Scientist: How does a small helical binder grip a surface where hydrophobic side chains lie among charged ones? The target is the Bacteroidota ATP synthase delta subunit.

Target: MNEGKISVRYARAILNLAKNKGIEDAVYKEMFVLSDNLTHYAKDFKTAFAHPDITEENKKRLFKLAVGNTISSFTSQSIDFIVEKKRSSFMLRIALMYQTLYQIEHNIIISNVISAKELDKKTLDKIKAFASKTFDASVELVSTIDPDLIGGFILDIANQRLDASIKGKLNNIRKIVY

Starting minibinder: SEAERRREALREMQRRFGVPEEFVERLVEGFAAAREDPAGAEGVYRILRELARRHPEADDVVLLLEARVWRIVEELAQ

Backbone model:
């Protein structure tokens, strides 16, 4: 079986069930946290899952830890089902696919904001509002810190780049003088 | 510094998974010792056993931290 098809099948089923219960947004947030922790601590989780003494109950608990203390019963049961079906190795991909399917259905565009320092909430809200209006979509921002920027920010969205950094403005001045 | 980066990394793990504050510095020191000598891993296991005993709600993060000790010991054995 193609491993990509397995992840899509599980994610689609979970999303459809969550929609029927009216909790697909809460589950979306939980899937983001799950995937973020499995990625950020990938070496630790990989080592734990490979331990010779690991039990199914241990695997379930570790995945639920990766979602956090306020895990919904729905997501807890979804994790149990995936582990019981021996699909633990697909967990990260299932979580990422759920997010992708949710984003498609809700017209959500993910945009990367690159800045020298963390931007405050007011600035991020303005960037989000501008991008949402420009692309007629719900925009979610992902922040990246690049200390090499002098100031300002770069916005990568929908295959376009808006460079409002001081570094970019200096480069534009160079091009004009040519 | 490296010690500050390792402390901050463990504090981020604390925030995400709920490691009790009183154990953070002991774990930083314990992991540092384990990276120098595999015998130092015993010290970390003692800290984790105490953590699990005093904070049963943290038993899941103990499993993850035990995996980290295993990884460090395996890397030193290479």
């Amino acid at each position: 079986m193609n491993e990509g098809k397995i992840s899509v099948r599980y994610a689609r089923a979970i999303l459809n069930l969550a929609k029927n219960k009216g909790i697909e947004d809460a589950v979306y947030k939980e899937m983001f946290v799950l995937s973020d922790n499995l990625t950020h601590y990938a070496k630790d989780f990989k080592t734990a899952f490979a331990h010779p003494d690991i039990t199914e109950e241990n695997k379930k608990r570790l995945f639920k830890l990766a979602v956090g203390n306020t895990i919904s019963s729905f997501t807890s049961q979804s994790i149990d089902f995936i582990v019981e079906k021996k699909r633990s190795s697909f967990m990260l991909r299932i979580a990422l696919m759920y997010q992708t399917l949710y984003q498609i259905e809700h017209n959500i565009i993910i945009s990367n904001v690159i800045s020298a320092k963390e931007l405050d909430k007011k600035t991020l809200d303005k960037i989000k509002a501008f991008a949402s209006k420009t692309f007629d979509a719900s925009v979610e921002l992902v922040s990246t810190i690049d200390p090499d920027l002098i100031g300002g920010f770069i916005l990568d969205i929908a295959n376009q780049r808006l460079d409002a950094s001081i570094k970019g403005k200096l480069n534009n001045i160079r091009k004009i003088v040519y | 510094s490296e010690a500050e980066r390792r402390r901050e990394a463990l504090r981020e793990m604390q925030r995400r998974f709920g490691v009790p504050e009183e154990f953070v510095e002991r774990l930083v020191e314990g992991f540092a010792a384990a990276r120098e000598d595999p015998a130092g891993a015993e010290g970390v296991y003692r800290i984790l056993r105490e953590l699990a005993r005093r904070h049963p709600e943290a038993d899941d993060v103990v499993l993850l931290l035990e995996a980290r000790v295993w990884r460090i010991v395996e890397e030193l054995a290479q």

Colleague: It must cover the greasy parts while accommodating the charges. Every structure and outcome here is a computed estimate, not a measurement.

Scientist: Binder Asp60 lies against target Leu65 and salt-bridges Arg61, while binder Arg68 pairs with target Asp44. What does Asp60Glu+Arg68Leu do to the interaction?

Colleague: It is predicted to loosen it greatly, leaving no reliable pose. Leucine beside a carboxylate may be costly, but either mutation could be responsible.

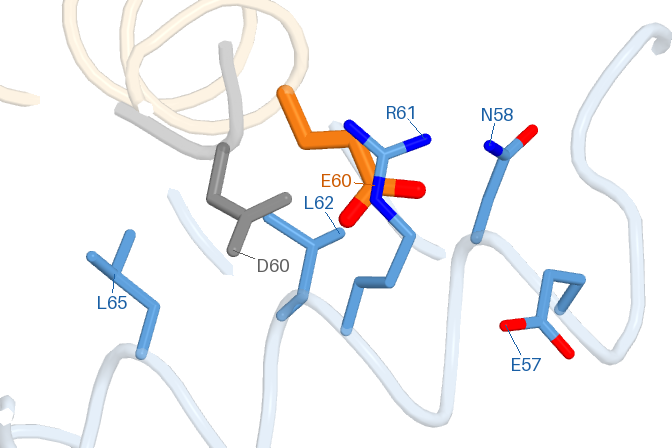
Asp60Glu overlaid on the earlier pose near target Arg61 and Leu65, with old side chains gray, new ones orange and target residues blue. Dashes in these pictures mark polar contacts in a single prediction; the description keeps to bonds found in a majority of the models.

Scientist: Binder Asp59 pairs with target Arg61, and binder Leu64 rests on target Asp44, Phe45 and Leu65. Is Asp59Ser+Leu64Phe predicted to bind more strongly?

Colleague: No, more weakly, and its placement is uncertain. Serine gives up a charge, and phenylalanine may crowd the patch.

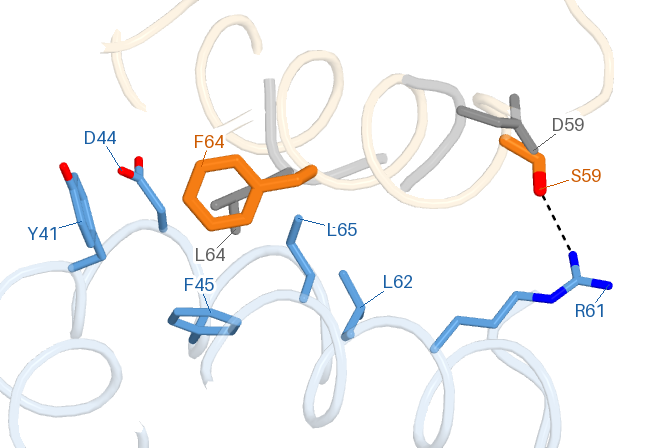
Asp59Ser+Leu64Phe near target Phe45, Arg61 and Leu65.

Scientist: Binder Val61 grazes target Leu65. Which way does Val61Trp+Leu64Met, again replacing that leucine, shift affinity?

Colleague: Sharply downward in the prediction, with no dependable binding mode. Perhaps tryptophan is too bulky, or methionine fits less snugly.

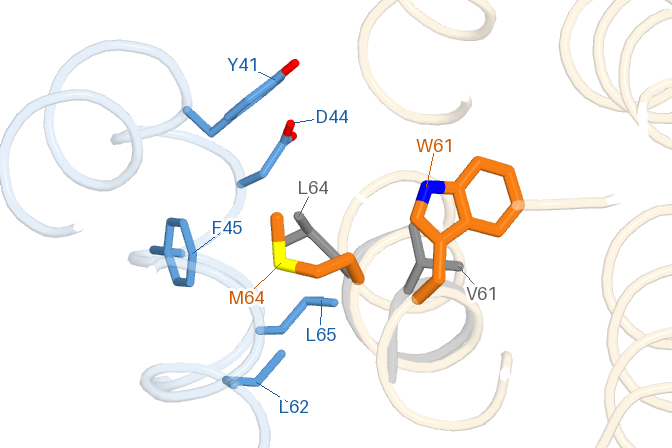
Val61Trp+Leu64Met near target Phe45 and Leu65.

Scientist: Binder Gly40, in the third helix, makes no steady target contact. How do you evaluate Gly40His?

Colleague: Predicted affinity increases, making this the current lead. The histidine also stays off the target. Binder Arg71 gains target Thr47 and binder Arg16 loses target His40, but neither clearly explains the gain. Replacing glycine might steady the helix.

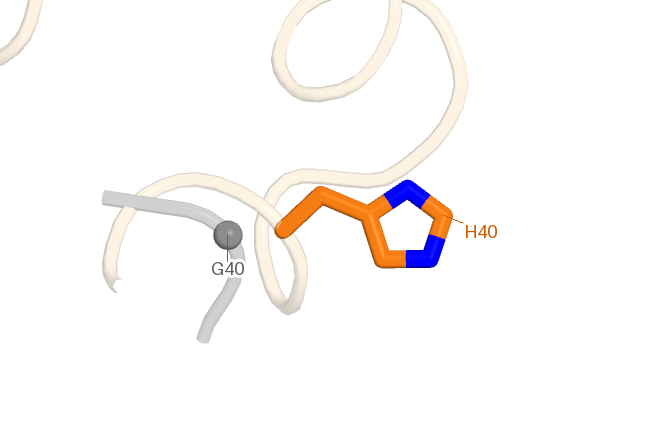
Gly40His, with no target residue close enough to draw.

Scientist: Binder Ala9 has no stable partner, and Asp59 bridges to target Arg61. Does Ala9Ser+Asp59Glu damage the interface?

Colleague: No, binding is expected to benefit, and both carry forward. Ser9 makes no lasting contact, Glu59 only brushes target Asn58 and Arg61, and packing on target Leu65 and Thr47 thins elsewhere. The contacts don't explain the improvement.

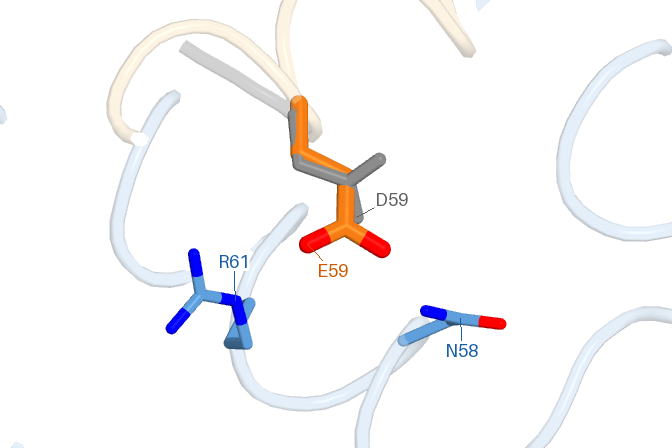
Asp59Glu near target Asn58 and Arg61.

Scientist: Binder Ala67 sits against target Thr47 and Ala48. What does Ala67Asn do?

Colleague: It loosens the modelled interaction. Asparagine keeps those neighbors, but around target Asp44, binder Met13 moves in and Arg68 loses its packing. A larger, polar group probably fits this close approach poorly.

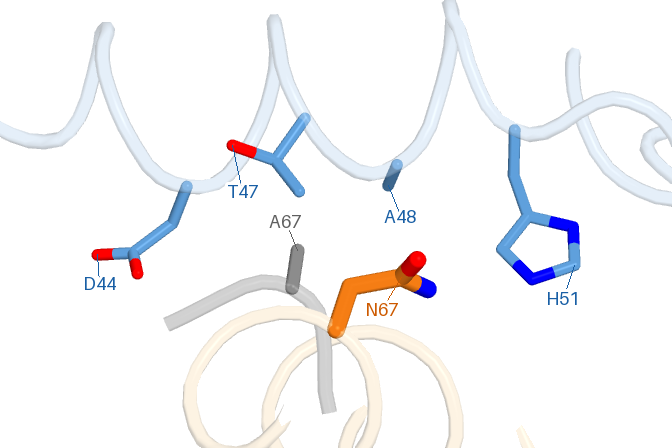
Ala67Asn near target Thr47 and Ala48.

Scientist: Binder Phe17 nestles among target Asn37, Tyr41, Phe45 and Leu65. Is Phe17Thr+Ala67Asn predicted to bind more strongly than the current lead?

Colleague: No, far more weakly, without a trustworthy pose. The drop exceeds that of Ala67Asn alone, suggesting that threonine cannot replace the ring's hydrophobic coverage.

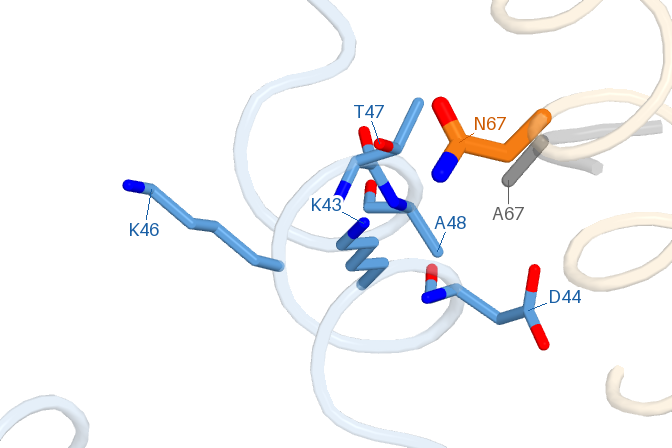
Ala67Asn overlaid on the earlier pose near target Thr47 and Ala48.

Scientist: Binder Arg68 leans on target Asp44 and forms a salt bridge. Which way does Arg68His move affinity?

Colleague: Steeply downward, by prediction. Histidine still touches and hydrogen-bonds Asp44, and binder Met13 and Arg71 add packing there. The ring may sit awkwardly, but the contacts hardly explain so large a loss.

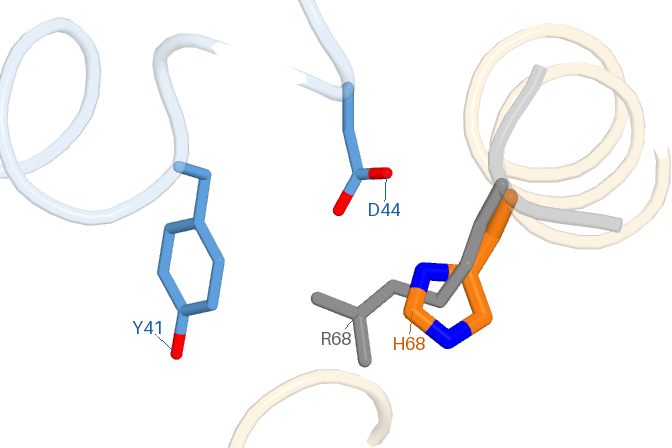
Arg68His near target Tyr41 and Asp44.

Scientist: Binder Met13 rests on target Tyr41. What is the effect of Met13Trp?

Colleague: Computed affinity decreases greatly. Tryptophan keeps Tyr41 and hydrogen-bonds target Asp44, while binder Arg68 loses its packing there. The rigid indole may displace its neighbors, so an added hydrogen bond need not help.

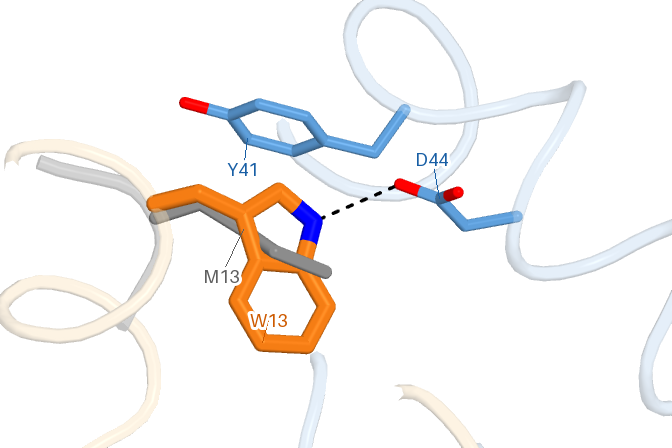
Met13Trp near target Tyr41 and Asp44.

Scientist: Binder Arg16 salt-bridges target Asp36 and hydrogen-bonds Asn37. Binder Arg71 lies along target Lys43 and pairs with Asp44. Does Arg16Glu+Arg71His harm the interface?

Colleague: Yes, predicted binding suffers badly, and no convincing pose emerges. Glutamate would repel Asp36, and mostly neutral histidine would pair poorly with Asp44. Their shares can't be separated.

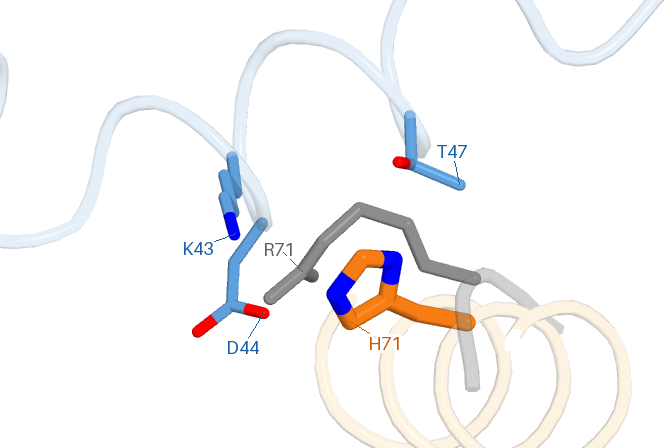
Arg71His near target Lys43, Asp44 and Thr47.

Scientist: Binder Gly43 has no steady contact, while Trp70 lies on target Thr47. What does Gly43Glu+Trp70Tyr do?

Colleague: It tightens the predicted interaction, and this mutant becomes the current lead. Glu43 stays clear of the target, and Tyr70 only skims Thr47. A steadier helix or a smaller ring might help, though the contacts don't say.

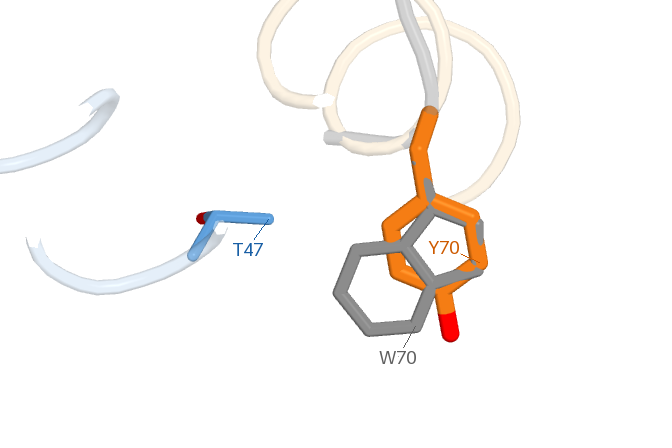
Trp70Tyr near target Thr47.

Scientist: Neither binder Ala34 nor Pro38 engages the target. Should Ala34Leu+Pro38Ala bind more strongly?

Colleague: No, predicted binding is comparable, so neither is kept. Both remain outside the interface, which probably explains it.

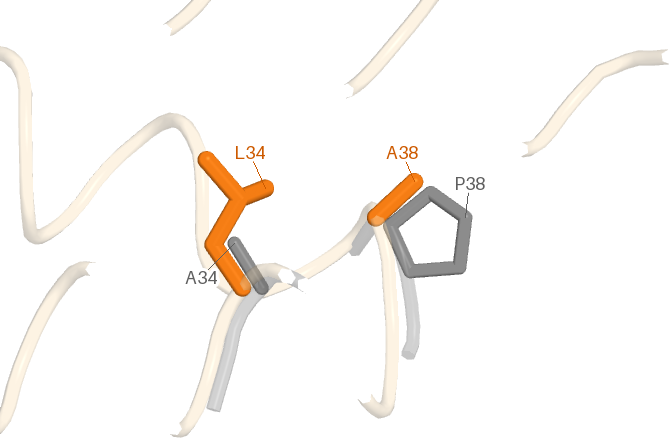
Ala34Leu+Pro38Ala, with no target residue close enough to draw.

Scientist: Binder Leu64 covers target Asp44 and Phe45, and Ala67 meets target Thr47 and Ala48. Where does Leu64Ser+Ala67Glu take affinity?

Colleague: Far downward in the model, with no settled pose. Serine would uncover hydrophobic surface, and glutamate would force charge into a tight spot near Asp44.

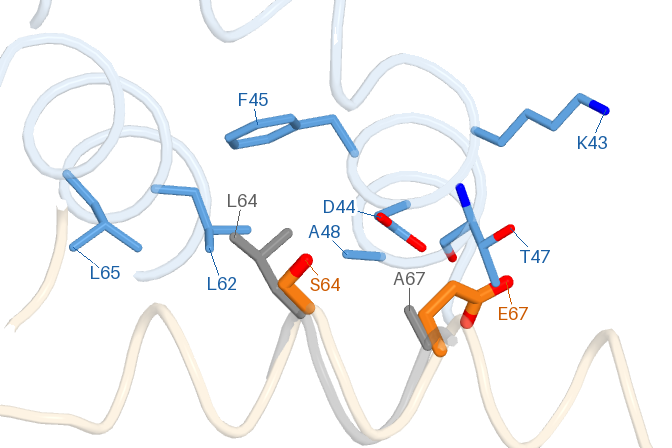
Leu64Ser+Ala67Glu overlaid on the earlier pose near target Asp44, Phe45, Thr47 and Ala48.

Scientist: With binder Ala67 still there, and Arg71 against target Lys43 and Asp44, how do you assess Ala67Thr+Arg71Val?

Colleague: Expected affinity falls heavily, and the docking is unreliable. Valine cannot form the salt bridge, and both replacements are beta-branched, which may strain the helix.

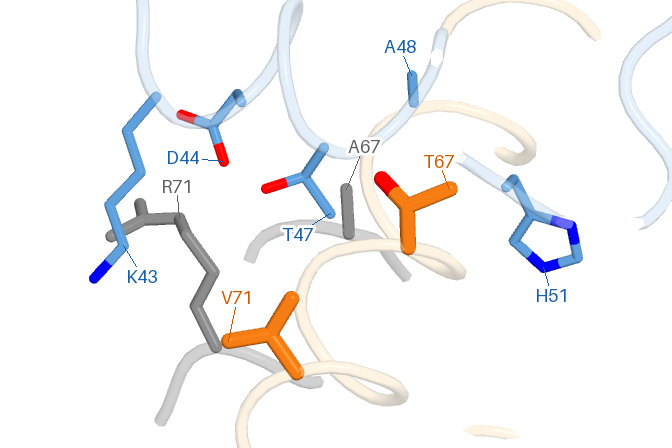
Ala67Thr+Arg71Val near target Lys43, Asp44, Thr47 and Ala48.

Scientist: Binder Gly30 lacks steady contacts, and Asp60 touches and salt-bridges target Arg61. Does Gly30Ala+Asp60Gly damage the interface?

Colleague: No, it is predicted to benefit, and both join the current lead. Gly60 only grazes the target, but binder Glu59 now packs against target Arg61, and binder Val61 and Leu64 against target Leu65. Removing the side chain may let the helix settle closer. Ala30, still without contacts, might stabilize its own helix.

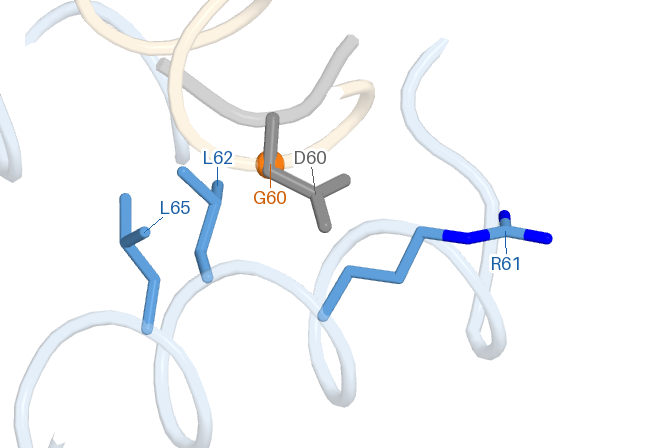
Asp60Gly near target Arg61, Leu62 and Leu65.

Scientist: Binder Glu12 brushes target Tyr41, and Arg68 still pairs with target Asp44. What does Glu12Asp+Arg68Asn do?

Colleague: Nothing notable; the predicted interaction holds, and the current lead stays. Asp12 loses contact, while Asn68 hydrogen-bonds the Asp44 backbone and packs on Asp44 and Thr47. Binder Ala67 and Arg71 let go of Thr47. The backbone bond may compensate, so this salt bridge seems replaceable here.

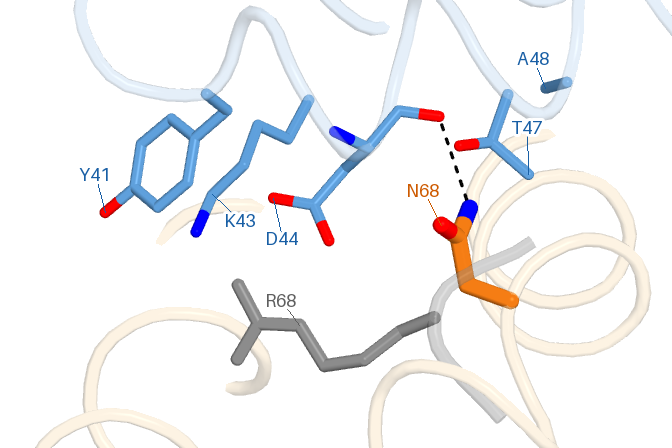
Glu12Asp+Arg68Asn near target Tyr41, Asp44 and Thr47.

Scientist: Which design is best overall?

Colleague: The one carrying Ala9Ser+Gly30Ala+Gly40His+Gly43Glu+Asp59Glu+Asp60Gly+Trp70Tyr. It is predicted to bind far better than the start, with a confidently modelled interface.

Final sequence: SEAERRRESLREMQRRFGVPEEFVERLVEAFAAAREDPAHAEEVYRILRELARRHPEAEGVVLLLEARVYRIVEELAQ

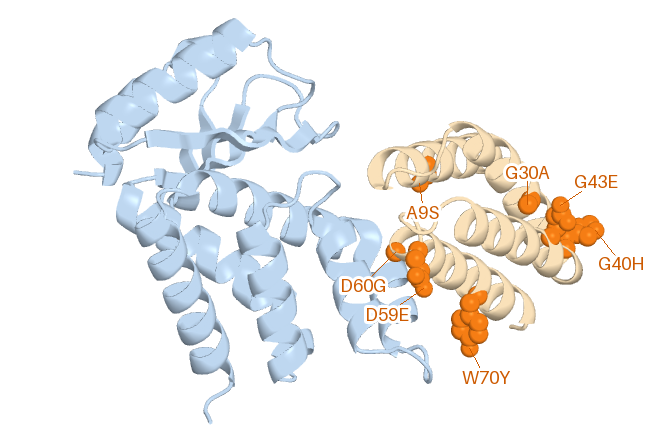
The final complex, with the target pale blue, the binder pale orange and changed side chains as orange spheres.

Scientist: What does this target want from a binder?

Colleague: The predictions favor a hydrophobic center: binder Met13 and Phe17 on target Tyr41, Phe17 and Leu64 on target Phe45 and Leu65, and binder Val61 and Leu63 alongside. Binder position 67 is best left small against target Thr47 and Ala48.

Around that, they favor complementary charges: binder Arg16 for target Asp36, Arg71 for target Asp44, and Glu59 for target Arg61. Binder position 68 suits arginine, or apparently asparagine. Glycine at 60, tyrosine at 70 and replacing helical glycines away from the target accompany gains, though only Gly40His is isolated.

They disfavor tryptophan at binder position 13, asparagine at 67 and histidine at 68. Paired mutations also caution against replacing Phe17, Leu64 or the arginines at 16 and 71.